User: The target is a helix-turn-helix transcriptional regulator from Rhizobiaceae, possibly just one domain of it, and the binder is a 65-residue minibinder.

Target sequence: MIKVLEGRWKLPILLRLSRGGPMRFSDLARSIPDISKRMLSQQLKQMQIDGLVRRITADATLTRVEYQLTDWGKGLKPSLASLVEWAQKAPRHGKHAKKACHQTRLPPGDM

Starting binder: SAMIRARIKFIKMLYRKISSIFGGLAADALESGDMEAYESYMRLWERAASHLKRMLREAEEALAQ

The two are predicted to dock like this:
């Protein structure tokens, strides 16, 4: 069960971070349906190790921690832009697509 | 080199997820006869896929160096 969930969260996290500047952990957690804070923390740590995301401290008190894409992660934005455009225009389709994502459909062409 | 390999794995995973999403949306649009939506989803998918394929080639080239 837990293994099935480990890889599913990186795309939603990337989509949120690709839309703008740095995001606080709490804002990111609120923006992604059904993610636990424990899972988000785990995913962000792995994404930092992989060079996708970096953690920044926004103030001198070290109480405001934010996350942003690395330069390499920002290179993914043109590919993510297609998903962002879709999500902004079709909330109704997004709901149905999320249901359908539980059943894998074979895309045209694999890498 | 370990970071480059992790990035290649991630590009491939992202390509599969994007293709599953847009492939499903395109199939649904085709089934309902909505050709405008079908073409829009295919265009979005092709744009994302082309960019990821380029990134993959660059990462694989860097790994071979």
């Amino acid at each position: 069960m837990i293994k099935v969930l480990e890889g599913r969260w990186k795309l939603p996290i990337l989509l949120r971070l690709s839309r703008g500047g740095p995001m606080r952990f709490s804002d990111l957690a609120r923006s992604i349906p059904d993610i636990s804070k424990r899972m988000l923390s785990q995913q962000l740590k792995q994404m930092q190790i992989d060079g996708l995301v970096r953690r920044i401290t926004a103030d001198a008190t070290l109480t405001r921690v934010e996350y942003q894409l690395t330069d390499w992660g920002k290179g993914l934005k043109p590919s993510l832009a297609s998903l962002v455009e879709w999500a902004q225009k079709a909330p109704r389709h997004g709901k149905h697509a999320k249901k359908a994502c539980h059943q894998t459909r074979l895309p045209p062409g694999d890498m | 080199s370990a970071m480059i390999r992790a990035r290649i794995k991630f590009i491939k995973m992202l390509y599969r997820k994007i293709s599953s999403i847009f492939g499903g949306l395109a199939a649904d649009a085709l089934e309902s006869g909505d050709m405008e939506a079908y073409e829009s989803y295919m265009r979005l998918w092709e744009r994302a896929a082309s960019h990821l394929k380029r990134m993959l080639r660059e990462a694989e080239e860097a790994l071979a160096q």

What is the site like?

Reply: It is mostly helical, with a hydrophobic stretch that includes target Trp72, Leu76, Leu83 and Trp86, bordered by polar Asp50, Ser79, Ser82 and Glu85. All structures and binding outcomes here are computed predictions, and none is an experimental measurement.

The binder lays two helices over this site. In helix 1, Arg7 hydrogen-bonds to the backbone of target Gly51, Phe10 nestles among target Lys10, Leu14, Leu52 and Leu76, and Ile18 meets target Leu83. In helix 2, Leu44 lies against target Ser82 and Glu85, and Met55 against target Trp72, Gly75 and Leu76. Each mutant is compared with the template, meaning the best design so far.

User: What happens with Asp28→Gln and His51→Trp in the binder?

Reply: The mutant ranks far lower, with no reliable placement on the target. In the template, His51 in helix 2 hydrogen-bonds to the backbone of target Gly75 and rests against target Pro78 and Ser79, while Asp28 in helix 1 has no lasting contact. Tryptophan may be too bulky so near the target's backbone, but the effects of the two mutations cannot be separated.

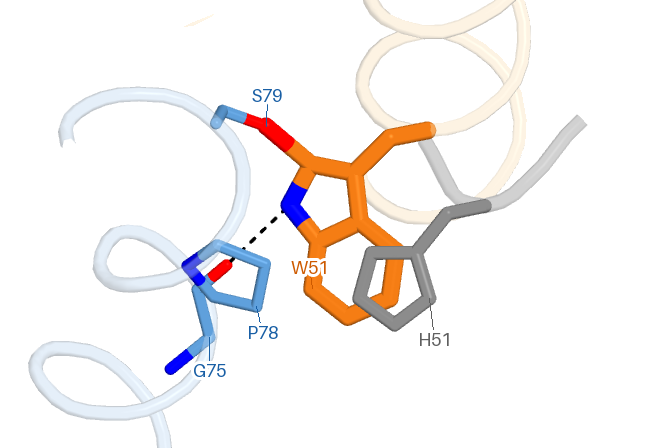
His51→Trp, with the old side chain in gray, the new one in orange, and target Gly75, Pro78 and Ser79 in blue. The close-ups each come from a single predicted structure, whose polar contacts are dashed; the discussion ignores those that don't recur across predictions.

User: And Leu52→His, next door?

Reply: The modelled interface deteriorates sharply. Leu52 sits against target Ser79, whereas the histidine mutant has no dependable pose. A rigid, polar ring probably fits poorly where leucine supplies nonpolar packing, so the starting design remains the template.

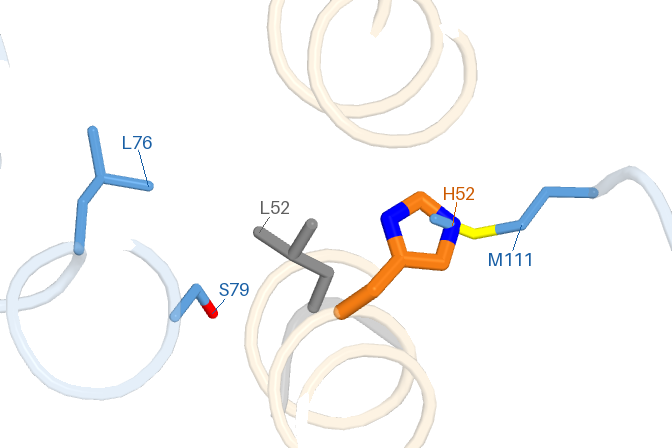
Leu52→His beside target Leu76, Ser79 and Met111.

User: How about Lys9→Arg with Ala59→Leu?

Reply: This pair comes out ahead in the prediction, and both mutations enter the template. Position 9 in helix 1 has no stable target contact with either residue. In helix 2, Leu59 reaches target Trp72, which alanine does not. Binder Arg7 also gains packing against target Gly51, while binder Trp45 loses target Pro108. Extra hydrophobic cover for the tryptophan ring is a plausible cause, although neither mutation is tested alone.

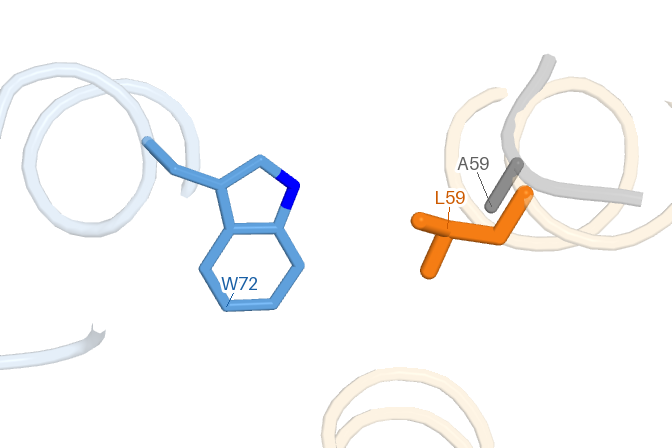
Ala59→Leu with target Trp72.

User: What does Arg7→Phe do?

Reply: It makes a much poorer predicted binder. The template's Arg7 hydrogen-bonds to the backbone of target Asp50 and Gly51 and lies along target Gly51 and Trp72. Phenylalanine offers a packing surface, but its side chain cannot donate hydrogen bonds, which may be why this mutant cannot be positioned with confidence.

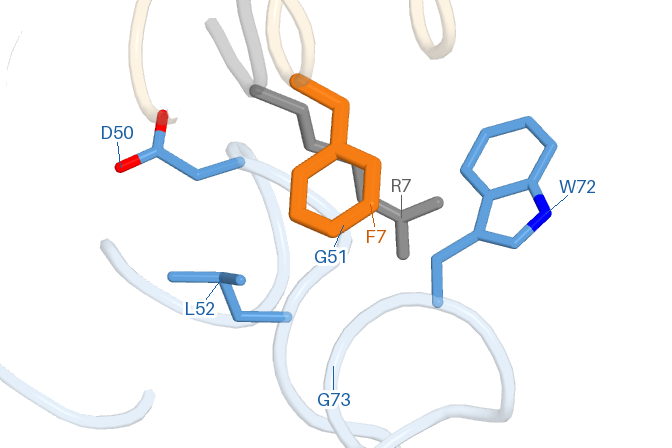
Arg7→Phe among target Asp50, Gly51, Leu52, Trp72 and Gly73.

User: And Phe22→Leu, further along helix 1?

Reply: The ranking is essentially unchanged, so the template keeps Phe22. Its ring covers target Ser82, Leu83 and Trp86, whereas the smaller leucine only grazes Ser82. The binder shifts, losing backbone hydrogen bonds to target Ser79 and Ser82 and a salt bridge to target Glu85, while its Lys17 picks up target Gly7. The contacts do not explain why these losses cost so little.

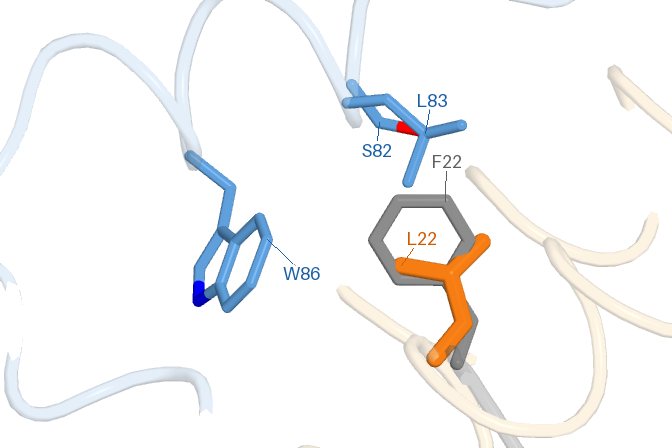
Phe22→Leu near target Ser82, Leu83 and Trp86.

User: What about Arg16→Tyr?

Reply: The predicted effect is neutral, and the mutation is not kept. Neither side chain at this helix 1 position engages the target consistently, which fits an indifference to trading a charge for an aromatic ring.

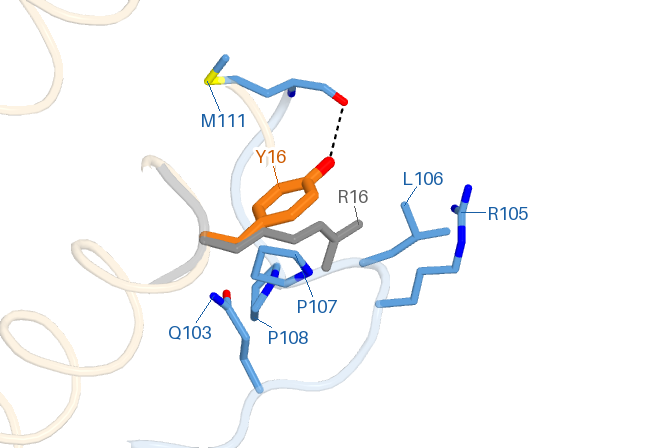
Arg16→Tyr with target Gln103, Arg105, Leu106, Pro107, Pro108 and Met111.

User: How does Arg7→Ser fare?

Reply: It falls far behind in the prediction, leaving the pose uncertain. Serine can donate a hydrogen bond, but is probably too short to reach the backbone of target Asp50 and Gly51 or to cover target Trp72. Together with the phenylalanine mutant, this suggests that the position needs both reach and hydrogen-bond donors.

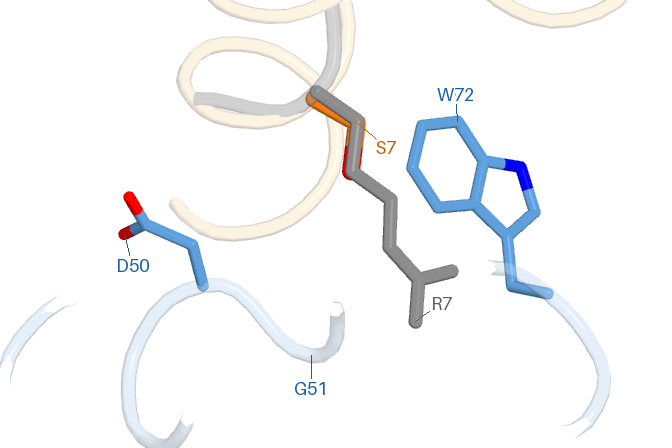
Arg7→Ser with target Asp50, Gly51 and Trp72.

User: What comes of Arg16→Gly plus Ile21→Val?

Reply: That mutant ranks lower and is set aside. Position 16 still has no steady partner. Ile21, also in helix 1, presses against target Leu83, but the shorter valine hardly reaches it, and the pose moves. Reduced packing could be responsible, as could glycine's tendency to loosen a helix; tolerating tyrosine at position 16 does not imply tolerating glycine.

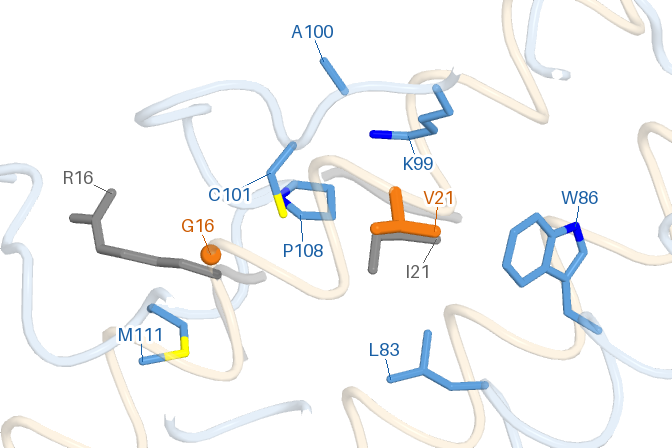
Ile21→Val and Arg16→Gly, with target residues including Leu83, Trp86, Ala100 and Pro108.

User: And Ser20→Met with Ala48→Leu?

Reply: They finish about level with the template, which stays. In helix 1, Ser20 brushes target Thr104, and methionine finds no regular contact. In helix 2, Leu48 touches target Ser79 and Ser82 but lacks alanine's backbone hydrogen bond to Ser79. The binder shifts, bringing its Leu25 to target Ala97 and its Asp28 to target Gly94 and His96. Added contacts alone evidently do not ensure a better prediction.

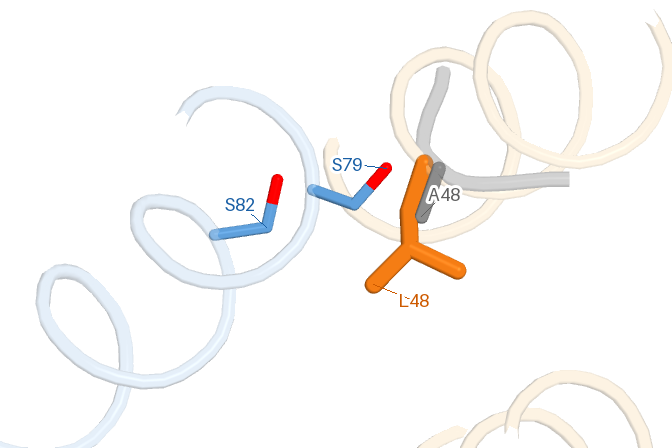
Ala48→Leu beside target Ser79 and Ser82.

User: What is the effect of Lys17→Tyr?

Reply: The prediction hardly moves, and lysine stays. From helix 1, Lys17 leans on target Leu11. The tyrosine ring reaches both Leu11 and target Leu83, but binder Ile21 loses its own contact with Leu83, so gain and loss may cancel.

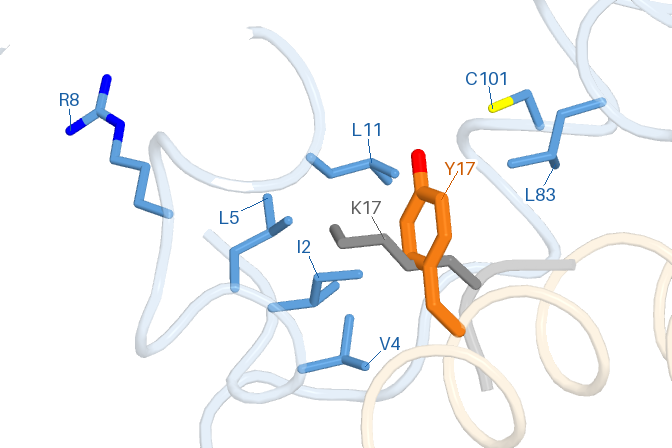
Lys17→Tyr amid target residues including Leu5, Arg8, Leu11 and Leu83.

User: What about Ser32→Ala?

Reply: The modelled interface improves, and Ala32 joins the template. Neither residue at this helix 1 position holds a target contact, yet the pose adjusts. Binder Ile21 gains target Gln103, binder Leu25 gains target Ala97, and binder Asp28 hydrogen-bonds to the backbone of target His96, while binder Phe22 loses target Trp86. Alanine's stronger helix preference may help indirectly. Similar contacts appear without benefit in the Ser20→Met, Ala48→Leu mutant, so they are an incomplete explanation.

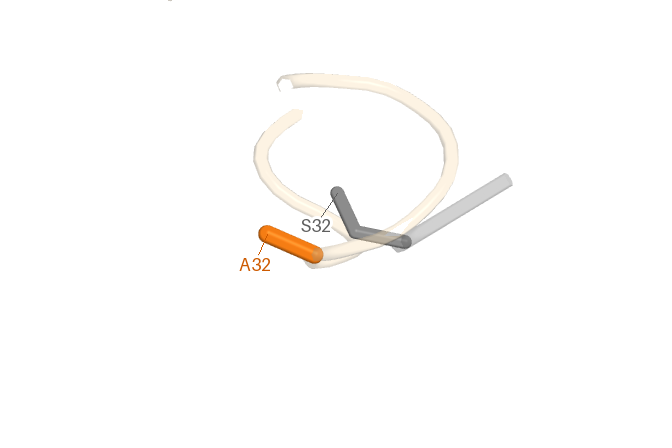
Ser32→Ala, with no target residue near enough to be drawn.

User: How does His51→Asn compare?

Reply: It is a better predicted binder and becomes the template. Asparagine preserves histidine's hydrogen bond to the backbone of target Gly75 and its contact with target Pro78, and adds a hydrogen bond to target Ser79. Binder Leu44 also gains target Trp86. A compact amide seems well matched to this spot, where a backbone group and a hydroxyl lie close together.

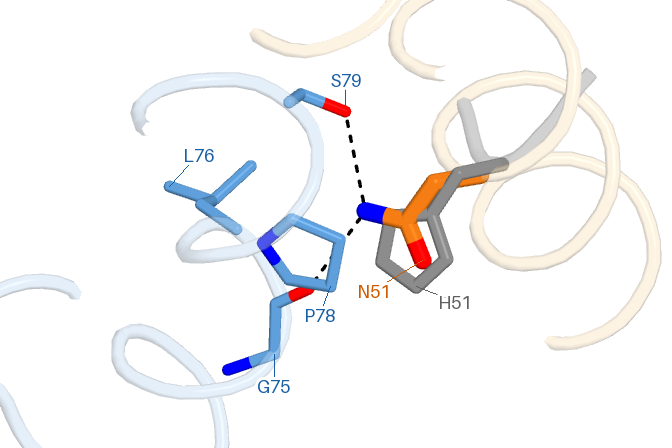
His51→Asn beside target Gly75, Leu76, Pro78 and Ser79.

User: And Arg47→Lys, in helix 2?

Reply: There is no clear predicted change, so arginine is retained. Arg47 hydrogen-bonds to target Ser82 and forms a salt bridge with target Glu85, while lysine merely skims target Pro78 and Ser82. Binder Arg43 takes over the salt bridge, though that does not show the bridge is needed.

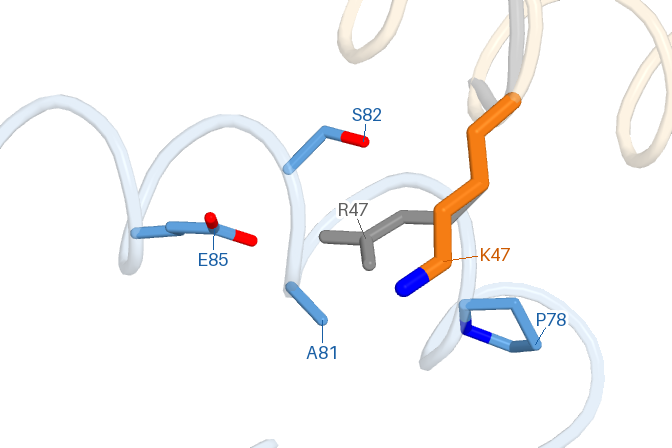
Arg47→Lys with target Pro78, Ala81, Ser82 and Glu85.

User: What does Lys17→Arg give?

Reply: It ranks about the same and is not adopted. Lysine's packing against target Leu11 gives way to glancing contacts with target Gly7, Arg8, Leu11 and Gln103. With tyrosine also tolerated, this position appears to accept a range of large side chains.

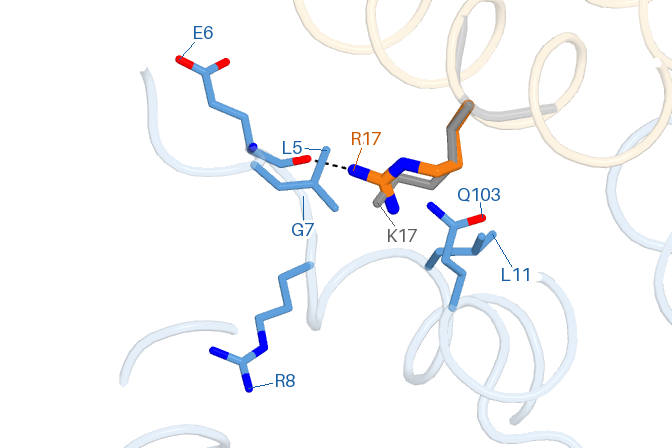
Lys17→Arg near target residues including Gly7, Arg8, Leu11 and Gln103.

User: How about Ile11→Arg together with Leu25→Met?

Reply: The predicted effect is strongly negative, and no trustworthy pose emerges. Both positions lie in helix 1, where the template's Ile11 contacts target Trp72 and its Leu25 contacts target Trp86 and Ala97. Placing a charge in hydrophobic packing looks more disruptive than exchanging leucine for methionine, but no mutant isolates either change.

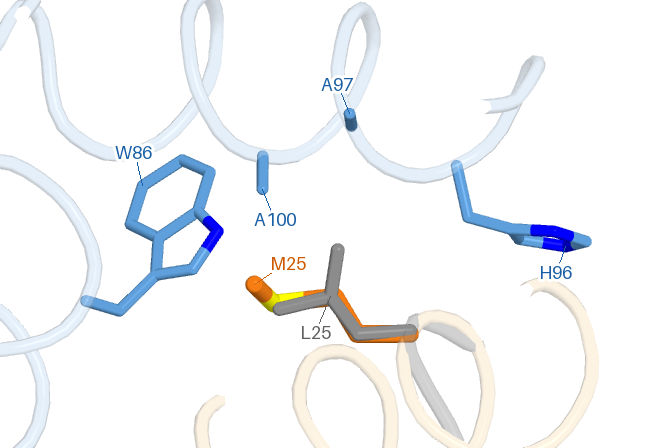
Leu25→Met with target Trp86, His96, Ala97 and Ala100.

User: And Arg47→Pro?

Reply: It roughly ties in the prediction, leaving the template as it is. Proline gives up the hydrogen bond to target Ser82 and the salt bridge to target Glu85, retaining only faint contact with Ser82. As with lysine, those bonds appear dispensable. Proline usually strains a helix, and the contacts do not explain why it is tolerated here.

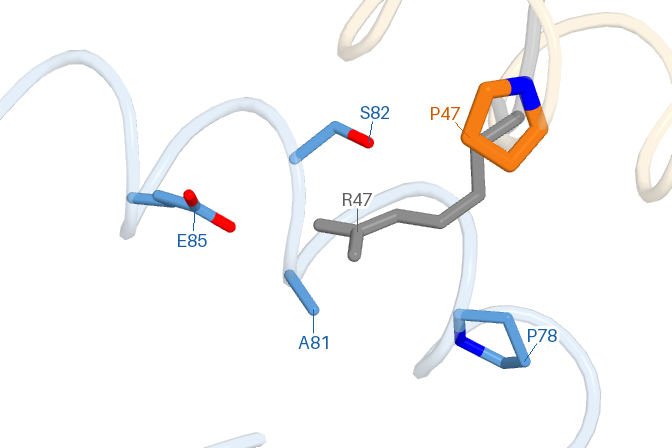
Arg47→Pro with target Pro78, Ala81, Ser82 and Glu85.

User: Which design is best overall?

Reply: The one carrying Lys9→Arg, Ser32→Ala, His51→Asn and Ala59→Leu. It ranks far higher than the start, and its interface is predicted with confidence.

Its sequence: SAMIRARIRFIKMLYRKISSIFGGLAADALEAGDMEAYESYMRLWERAASNLKRMLRELEEALAQ

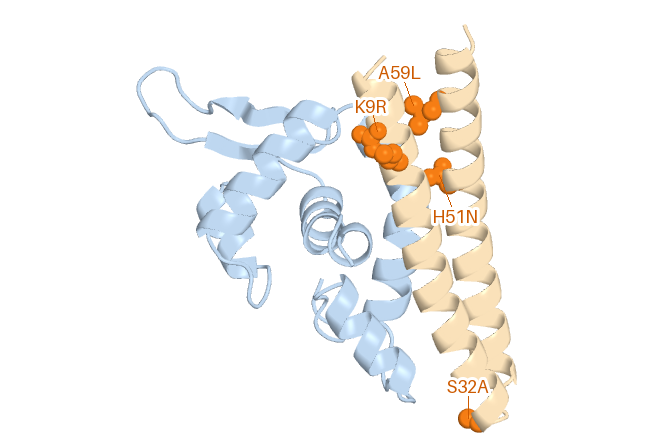
The whole complex, with the target pale blue, the binder pale orange and the side chains that differ from the start as orange spheres.

User: What does this target want from a binder?

Reply: The predictions favor hydrophobic cover along the site: binder Ile11, Met55 and Leu59 around target Trp72, binder Ile18, Ile21 and Phe22 on target Leu83, and binder Leu25 and Leu44 on target Trp86. Binder Phe10 adds packing around target Leu14 and Leu76. Most of these roles rest on modelled contacts rather than isolated mutations.

Single mutations in the binder support arginine at 7 to reach the target's backbone, leucine at 52 against target Ser79, a small amide at 51 to bridge target Gly75 and Ser79, and helix-friendly alanine at 32, away from the interface. Binder positions 17, 22 and 47 tolerate the replacements tried, without gain.

The predictions argue against phenylalanine or serine at binder position 7 and histidine at 52. Less certainly, because the mutations come in pairs, they also disfavor a bulky ring at 51, a charge at 11, and glycine at 16 combined with a shorter side chain at 21.